# Editing a minibinder against a putative pterin-4-alpha-carbinolamine dehydratase

The surface covered by this binder consisted of a largely nonpolar helix face, the exposed edge of a neighbouring β-strand, and nearby loops. It belongs to a putative pterin-4-alpha-carbinolamine dehydratase from Cyanobacteriota. All structures and binding outcomes described here were computed, not measured in a laboratory.

Target sequence: MLPILYFSLLDSSCLTLEKSNVIIESKLIITQNMVLNETEVRQKLANYPNWVTSGQSINTTYKFKDFIQAVEFVNRLVEPAERAGHHPDIEISYNKVTIHLTTHDAGGITQKDFDLAEEIQRIIKGF

Starting binder: SDDDDDDDDNTFYIRVVLRMPAKGGNAAEKLTAVLNAAAKRVKKAKKKGKKKIKVHIIIRWDG

Modelled complex:
């Protein structure tokens, strides 16, 4: 109740100093795009055991029975990525699929990357 | 692009680099179509008796 309001007002007062005509509504979008620090990334990665960080991205590699299964997996990532408005970089090497998640316009790893990793973990269970 | 798409007797190779736009267009449909076409070409190469199949597909998104 009050803690949420104080958090929003505190963030707004810091941002208002630089942008006198900025609409408060755009502040929520910026909060979603906040770069996670190393401790936050490692804490979240505890829930994603096959994922690692390279500092600026979180990454995983899955190995499939054959190329057809790898293709099917990547095709299944399309709809969640479109729905999220956030897309992984992908490398397919025959039956291996490597996924890289980062938020380029934020310059690091954000909650958007972990939200998509959660979807990917659900999808891989069907393979 | 293709480097040598049908001249190697024992090896079939596909290398595809896709640069997908962050906004607009039919990026999702194009990605699916490219992946399905690659799968079809790999199946065809196997029917022709190619002994080595190498596939590298790289997908990058702008933004």
């Amino acid at each position: 109740m009050l803690p949420i309001l104080y958090f929003s007002l505190l963030d707004s007062s810091c941002l208002t100093l630089e942008k006198s005509n900025v609409i408060i509504e755009s502040k929520l979008i910026i909060t979603q795009n906040m770069v996670l620090n190393e401790t936050e990334v490692r804490q979240k990665l505890a829930n994603y055991p096959n994922w690692v960080t390279s500092g600026q991205s979180i990454n995983t590699t899955y190995k499939f029975k054959d190329f057809i299964q790898a293709v099917e997996f990547v095709n299944r990532l399309v709809e969640p990525a479109e729905r999220a408005g956030h897309h992984p970089d992908i490398e397919i090497s025959y039956n291996k699929v490597t996924i890289h998640l980062t938020t380029h316009d934020a310059g690091g790893i954000t909650q958007k990357d972990f939200d998509l990793a959660e979807e990917i973990q659900r999808i891989i269970k069907g393979f | 692009s293709d480097d040598d798409d049908d001249d190697d007797d024992n090896t079939f190779y596909i290398r595809v680099v896709l640069r997908m736009p962050a906004k607009g267009g039919n990026a999702a449909e194009k990605l699916t179509a490219v992946l399905n076409a690659a799968a079809k070409r790999v199946k065809k190469a196997k029917k022709k008796g190619k002994k080595k199949i190498k596939v590298h597909i790289i997908i990058r998104w702008d933004g």

The 63-residue binder laid its helix against target Phe67, Ile68, Val71, Val74, Asn75 and Glu82. Its second strand paired with the target's edge, forming backbone hydrogen bonds between Asp89 and Tyr94. Below, residues numbered up to 63 belong to the binder, and higher numbers to the target.

Each step edited the best design so far, called the reference, and was compared with it.

## Step 1: Asp4 to Glu, Val16 to Ile, Gly63 to Gln

Asp4 and Val16 had no lasting target contact, while the terminal Gly63 grazed target His104. The variant was predicted to bind better and became the reference, carrying all three edits forward.

Gln63 lay against His104 and hydrogen-bonded to it, as a long amide side chain can. This may explain the gain, although the other edits could have contributed indirectly.

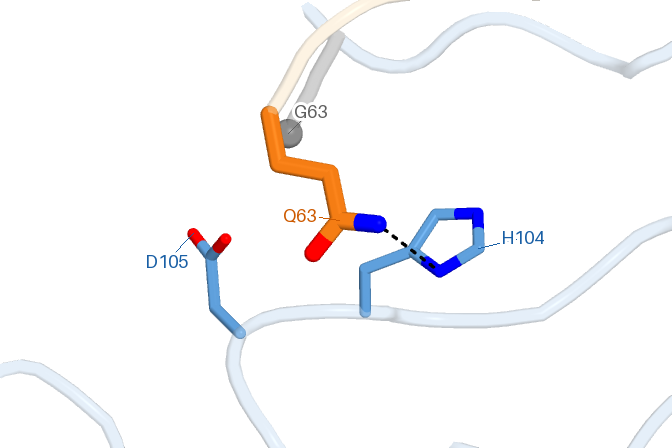
Gly63 to Gln near target His104 and Asp105, with the old residue gray, the new orange and the target's residues blue. In every panel, a dashed line is a polar contact in that particular model; only those that persist from model to model count as bonds in the text.

## Step 2: Leu35 to Ala, Asn36 to Arg, Ala38 to Val, Ile58 to Val

In the helix, Leu35 rested on target Val74, Asn36 hydrogen-bonded to Asn75, and Ala38 met Phe67. Ile58, in the strand, brushed Ile90. The variant ranked worse and was discarded.

Ala35 now met Phe67 and Val71, Val38 stayed on Phe67, Val58 remained marginal, and Arg36 found no partner. Ala27 and Leu31 gained contacts, while Ala28, Val42 and Lys46 lost theirs, suggesting that the helix had shifted into a poorer fit.

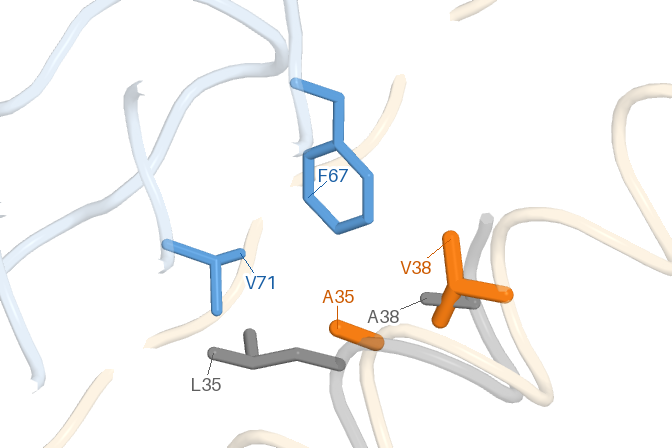
Leu35 to Ala and Ala38 to Val beside target Phe67 and Val71, with the old binder overlaid on the new pose.

## Step 3: Leu35 to Gly, Arg60 to Phe, Gln63 to Glu

Leu35 covered target Val74, Arg60 lay against Asp89, and Gln63 bonded to His104. The result ranked far worse, with no reliable placement on the target.

Glycine removes a packing side chain and destabilizes helices, while phenylalanine suits an acidic neighbour poorly. Either could have contributed.

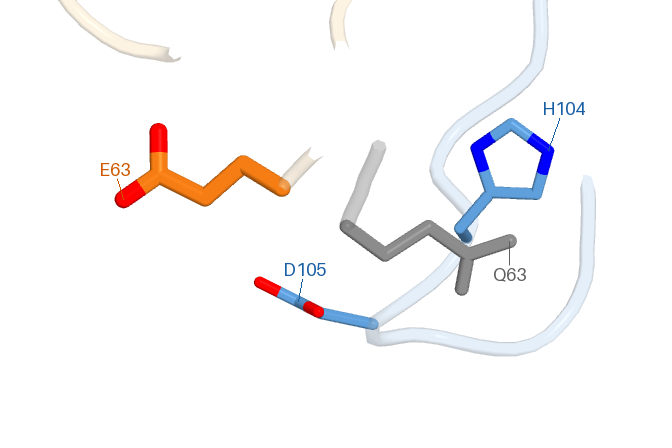
Gln63 to Glu near target His104 and Asp105.

## Step 4: Val55 to Ile, Ile57 to Ser, Arg60 to Tyr

Val55 and Ile57 both touched target Phe67, and paired through their backbones with Tyr94 and Ile92, respectively. Arg60 adjoined Asp89. This combination ranked far worse, and its binding position was uncertain.

Serine is small and polar, so it probably left the nonpolar surface of Phe67 and Ile92 poorly covered.

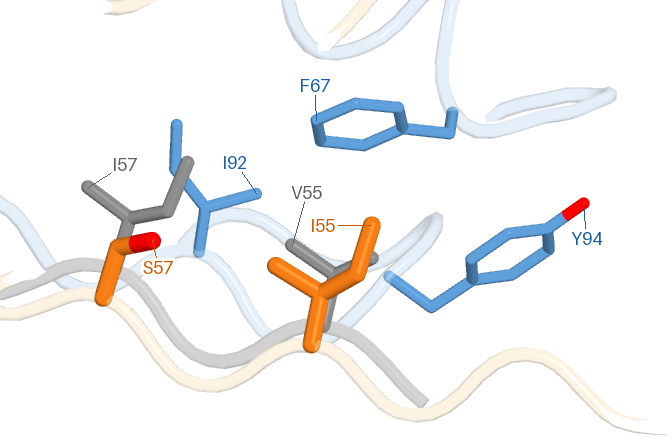
Val55 to Ile and Ile57 to Ser, overlaid on the earlier pose beside target Phe67, Ile92 and Tyr94.

## Step 5: Leu35 to Trp, Ile57 to Val, Ile59 to Gly

These residues met target Val74, the Phe67–Ile92 patch and Ile90, respectively. The variant was predicted to bind far worse, and no dependable complex emerged.

Tryptophan may have crowded the helix contact, while glycine, a poor strand former, may have loosened the pairing with Ile90.

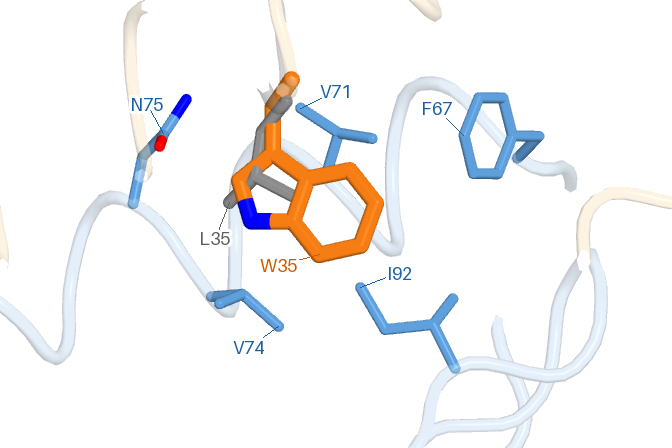
Leu35 to Trp, overlaid on the earlier pose among target Phe67, Val71, Val74, Asn75 and Ile92.

## Step 6: Lys46 to Phe, Val55 to Gly, Ile59 to Val

Lys46 hydrogen-bonded to target Tyr94, Val55 sat against Phe67 and Tyr94, and Ile59 paired with Ile90. Together the edits ranked far worse.

Val59 preserved both its packing and its backbone bond. Phe46, however, made no lasting contact, and Gly55 only skimmed the strand, losing its backbone bond to Tyr94. Release of this end of the interface was the likely cause.

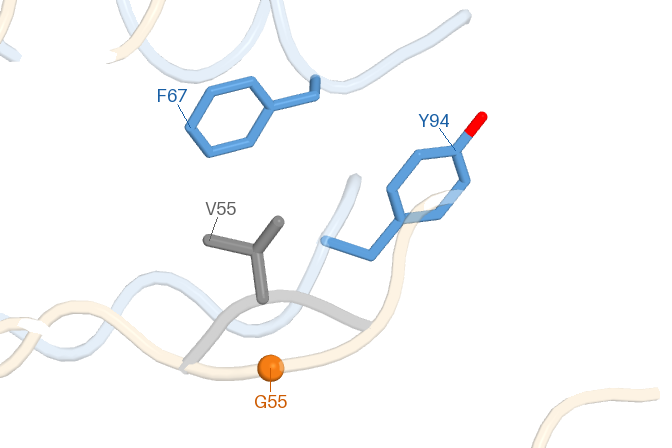
Val55 to Gly beside target Phe67 and Tyr94.

## Step 7: Ala38 to Met, Ile57 to Val, Ile59 to Trp, Arg60 to Tyr

Ala38 and Ile57 shared target Phe67, while Ile59 met Ile90 and Arg60 met Asp89. The design ranked far worse and could not be placed with confidence.

Methionine and tryptophan added bulk where the partners already touched, so crowding is plausible, though no edit was isolated.

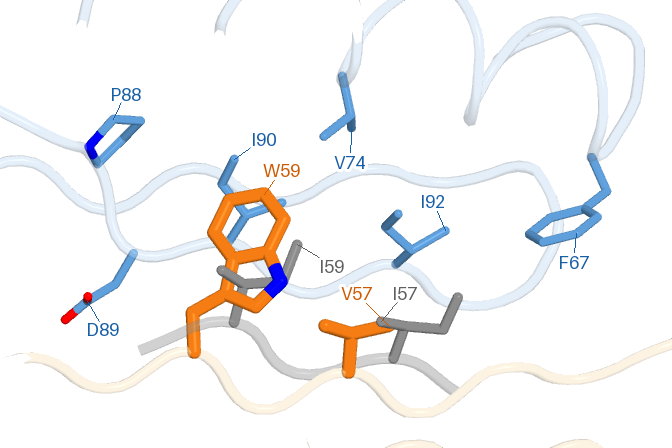
Ile59 to Trp and Ile57 to Val, overlaid on the earlier pose near target Phe67, Val74, Ile90 and Ile92.

## Step 8: Tyr13 to Thr, Met20 to Leu, Gly24 to Asp, His56 to Glu

Of these, only His56 had steady target contact, lying against Glu91 and hydrogen-bonding to it. The variant ranked better, and all four edits entered the reference.

Glu56 instead contacted Ser93, whose hydroxyl is a suitable hydrogen-bond partner for a carboxylate. In this reference Arg60 formed a salt bridge with Glu91, while Gln63 and Ala39 touched the target only lightly. The polar rearrangement may have helped, but so may the other three edits, acting through the binder's fold.

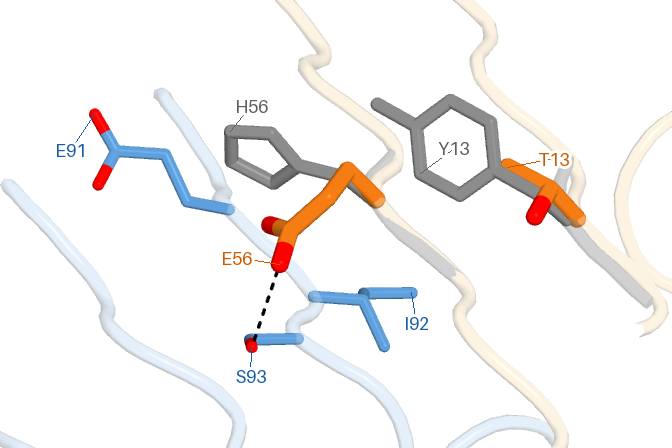
His56 to Glu and Tyr13 to Thr, shown with target Glu91, Ile92 and Ser93.

## Step 9: Ala28 to Lys, Leu35 to Ile, Val42 to Ala, Ile58 to Glu

The helix residues met target Glu82, Val74 and Phe67, respectively, and Ile58 grazed Ile90 and Glu91. The outcome was a far worse ranking, without a credible binding position.

Reshaping position 35 and shrinking position 42 may have spoiled the nonpolar fit, and Glu58 risked repulsion from Glu91.

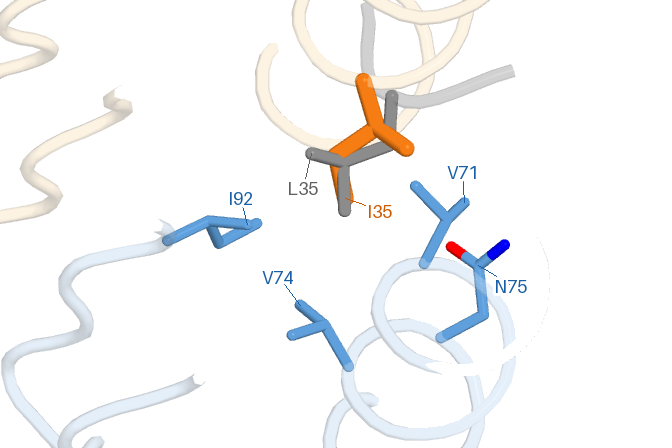
Leu35 to Ile among target Val71, Val74, Asn75 and Ile92.

## Step 10: Lys30 to Arg, Lys47 to Ala, Lys54 to Tyr

None of these lysines had a persistent target contact. The variant ranked about the same, so the reference stood.

The replacements also stayed clear of the target, which probably explains the tolerance.

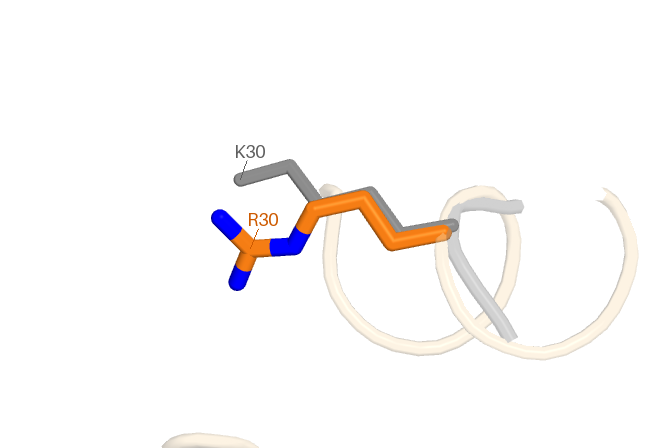
Lys30 to Arg, with no target residue near enough to draw.

## Step 11: Leu35 to Ile, Ala39 to Tyr, Ile58 to Leu, Arg60 to Thr

Leu35 rested on target Val74, and Ala39 skimmed Phe67, Ile68 and Val71. Ile58 brushed the target strand, while Arg60 contacted Asp89 and bridged to Glu91. Binding was predicted to be far worse.

Ile35 moved to Val71, Tyr39 pressed against Phe67 and Ile68, Leu58 met Glu91, and Thr60 kept only Asp89. Although Leu31 gained Val78, Ala38 and Ile57 lost Phe67, and Lys43 lost Ile68. The tyrosine may have displaced its neighbours.

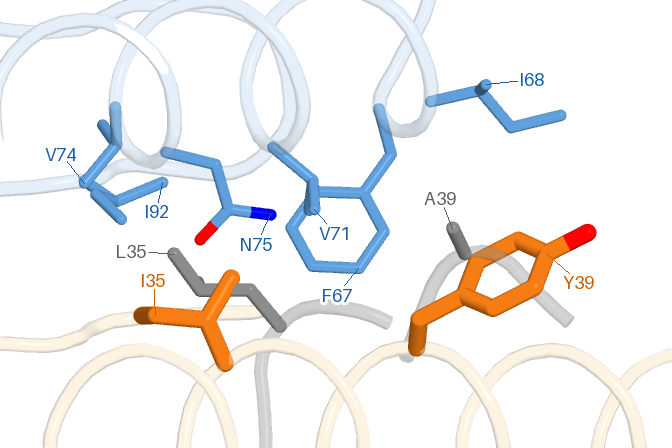
Leu35 to Ile and Ala39 to Tyr near target Phe67, Ile68, Val71 and Val74.

## Step 12: Leu35 to Ala, Val42 to Leu, Ile58 to Tyr

Leu35 and Val42 covered target Val74 and Phe67, whereas Ile58 was peripheral. The variant ranked far worse, and its docking was unreliable.

Shrinking one helix contact while enlarging another may have prevented the helix from seating evenly.

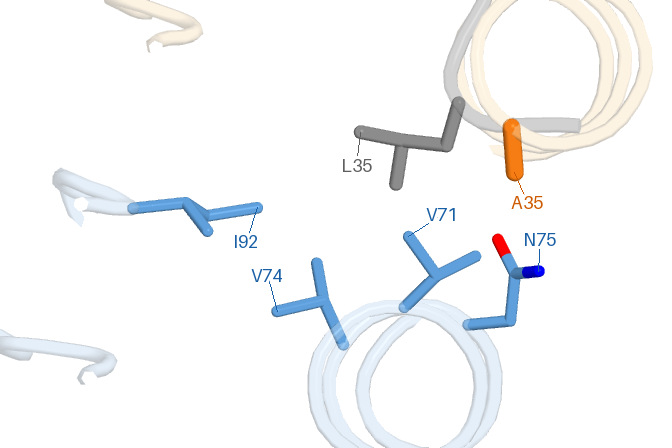
Leu35 to Ala, overlaid on the earlier pose near target Val71, Val74, Asn75 and Ile92.

## Step 13: Asp6 to Lys, Ile14 to Leu, Glu56 to Asn

Only Glu56 engaged the target, through Ser93. The ranking was essentially unchanged, and the edits were not kept.

Asn56 merely brushed Ile92 and Ser93, and the other two positions remained out of contact. The Ser93 hydrogen bond therefore appeared dispensable.

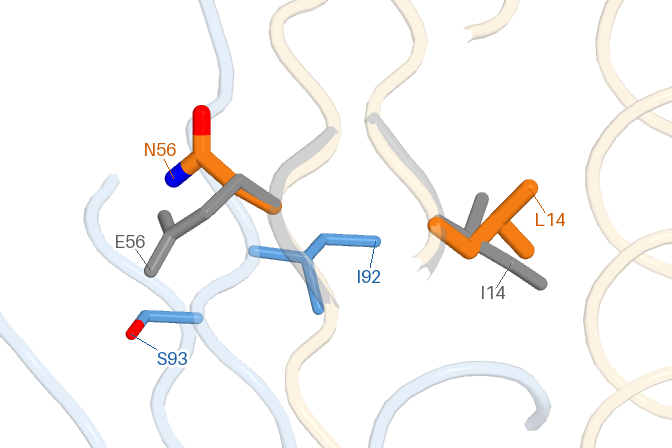
Glu56 to Asn and Ile14 to Leu, shown with target Ile92 and Ser93.

## Step 14: Ala28 to Arg, Leu31 to Phe, Ala39 to Ser, Val42 to Ile

Ala28 met target Glu82 and Val42 met Phe67, while Leu31 grazed Val78 and Ala39 skimmed the target helix. This set ranked far worse and yielded no trustworthy complex.

Every replacement was larger, so the helix may have lacked room, even though arginine could in principle complement Glu82.

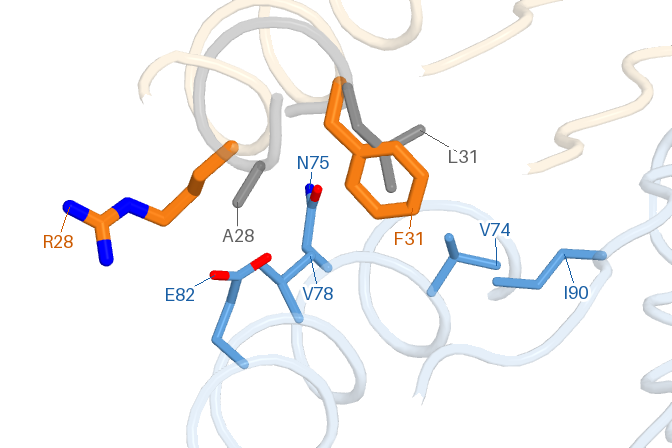
Ala28 to Arg and Leu31 to Phe near target Val74, Asn75, Val78, Glu82 and Ile90.

## Step 15: Ala38 to Val, Ala39 to Met, Gln63 to Lys

Ala38 sat against target Phe67, Ala39 lightly touched the same helix, and Gln63 grazed His104. The variant was predicted to bind far worse.

Val38 retained Phe67, Met39 spread over Phe67, Ile68 and Val71, and Lys63 brushed Asp105. The hydrogen bond to Asn75 passed from Asn36 to Thr32, suggesting that the added bulk had moved the helix.

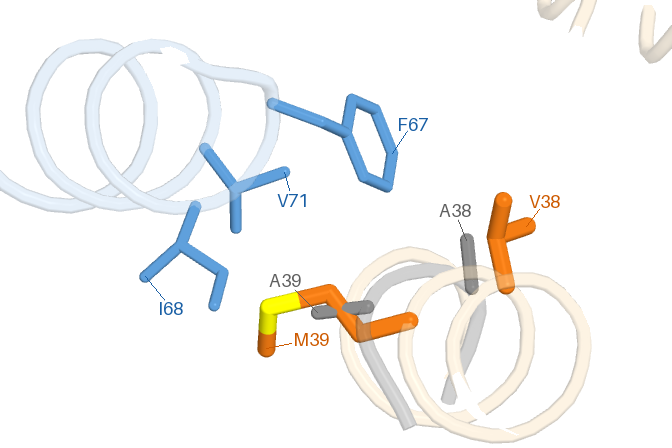
Ala39 to Met and Ala38 to Val beside target Phe67, Ile68 and Val71.

## Step 16: Glu56 to Met, Arg60 to Met, Gln63 to Glu

Glu56 bonded to target Ser93, Arg60 engaged Asp89 and Glu91, and Gln63 skimmed His104. The variant ranked level with the reference, which was retained.

Met56 made only glancing contacts, Met60 stayed against Asp89 without a salt bridge, and Glu63 hydrogen-bonded to the backbone of His87. The lost polar interactions were apparently minor, or were offset by the new one.

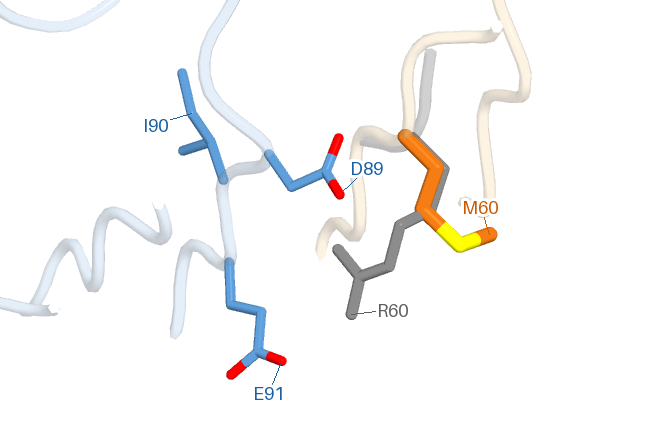
Arg60 to Met beside target Asp89, Ile90 and Glu91.

## Step 17: Ala38 to Leu, Glu56 to Asp, Ile57 to Glu

Ala38 touched target Phe67, Glu56 bonded to Ser93, and Ile57 lay against Phe67 and Ile92. The design ranked far worse, leaving its position on the target unresolved.

Burying a carboxylate among nonpolar residues is costly, making Glu57 a likely cause, although Leu38 may also have crowded Phe67.

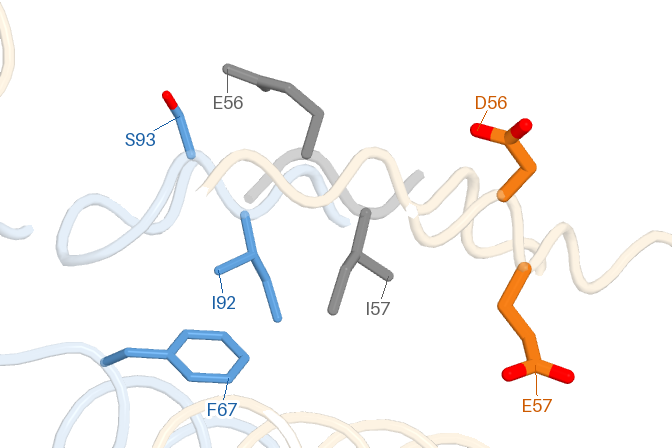
Ile57 to Glu and Glu56 to Asp, overlaid on the earlier pose near target Phe67, Ile92 and Ser93.

## Step 18: Ala22 to Pro, Ala28 to Glu, Leu31 to Ile, Glu56 to Asn

Ala22 and Leu31 grazed target His87 and Val78, respectively; Ala28 met Glu82, and Glu56 bonded to Ser93. The variant ranked worse and was set aside.

Pro22 still grazed His87, Glu28 and Ile31 settled against Val78, and Asn56 bonded to Glu91. Thr32, Leu35 and Trp61 gained contacts, but Asn36 lost Asn75, Lys43 lost Ile68, and Ile59 lost its packing against Ile90. Since Asn56 had been tolerated in step 13, repulsion between Glu28 and Glu82 was a more plausible trigger.

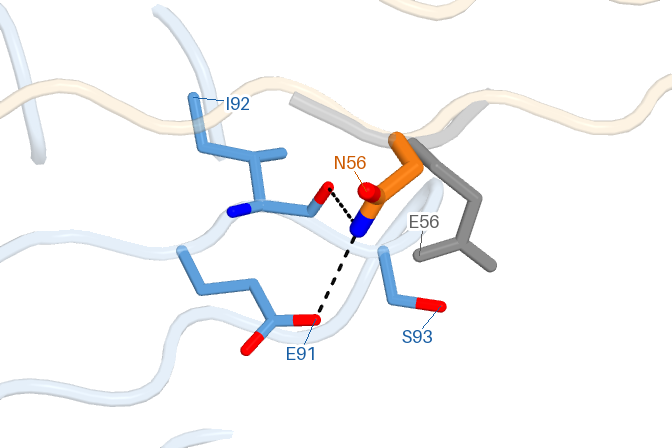
Glu56 to Asn beside target Glu91, Ile92 and Ser93.

## The final design

The best design was the reference from step 8, which included the edits of step 1. It was predicted to bind better than the starting binder, with a confidently modelled interface.

Final binder: SDDEDDDDDNTFTIRIVLRLPAKDGNAAEKLTAVLNAAAKRVKKAKKKGKKKIKVEIIIRWDQ

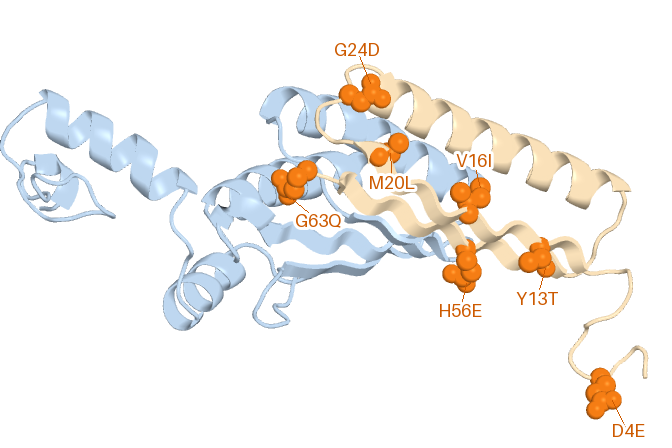
The final complex, with the target pale blue, the binder pale orange and side chains changed from the start as orange spheres.

## What this target wants from a binder

The predictions favor a strand that pairs with the target's edge and presents branched, nonpolar side chains: Val55 to Phe67 and Tyr94, Ile57 to Phe67 and Ile92, and Ile59 to Ile90. Trp61 extends this contact to His87, Pro88 and Asp89.

Along the binder helix, they favor leucine at 35 against Val74, valine at 42 against Phe67, and alanine at 28, 38 and 39, where space appears limited. Asn36, Lys43 and Lys46 complete the surface at target Asn75, Ile68 and Tyr94. Positions 56, 60 and 63 accepted some quite different side chains, so their polar contacts seem secondary.

The predictions argue against glycine in the helix contact or paired strand, polar residues at 57, and extra bulk facing the target helix. Because edits always came in groups, these preferences are inferences from recurring patterns.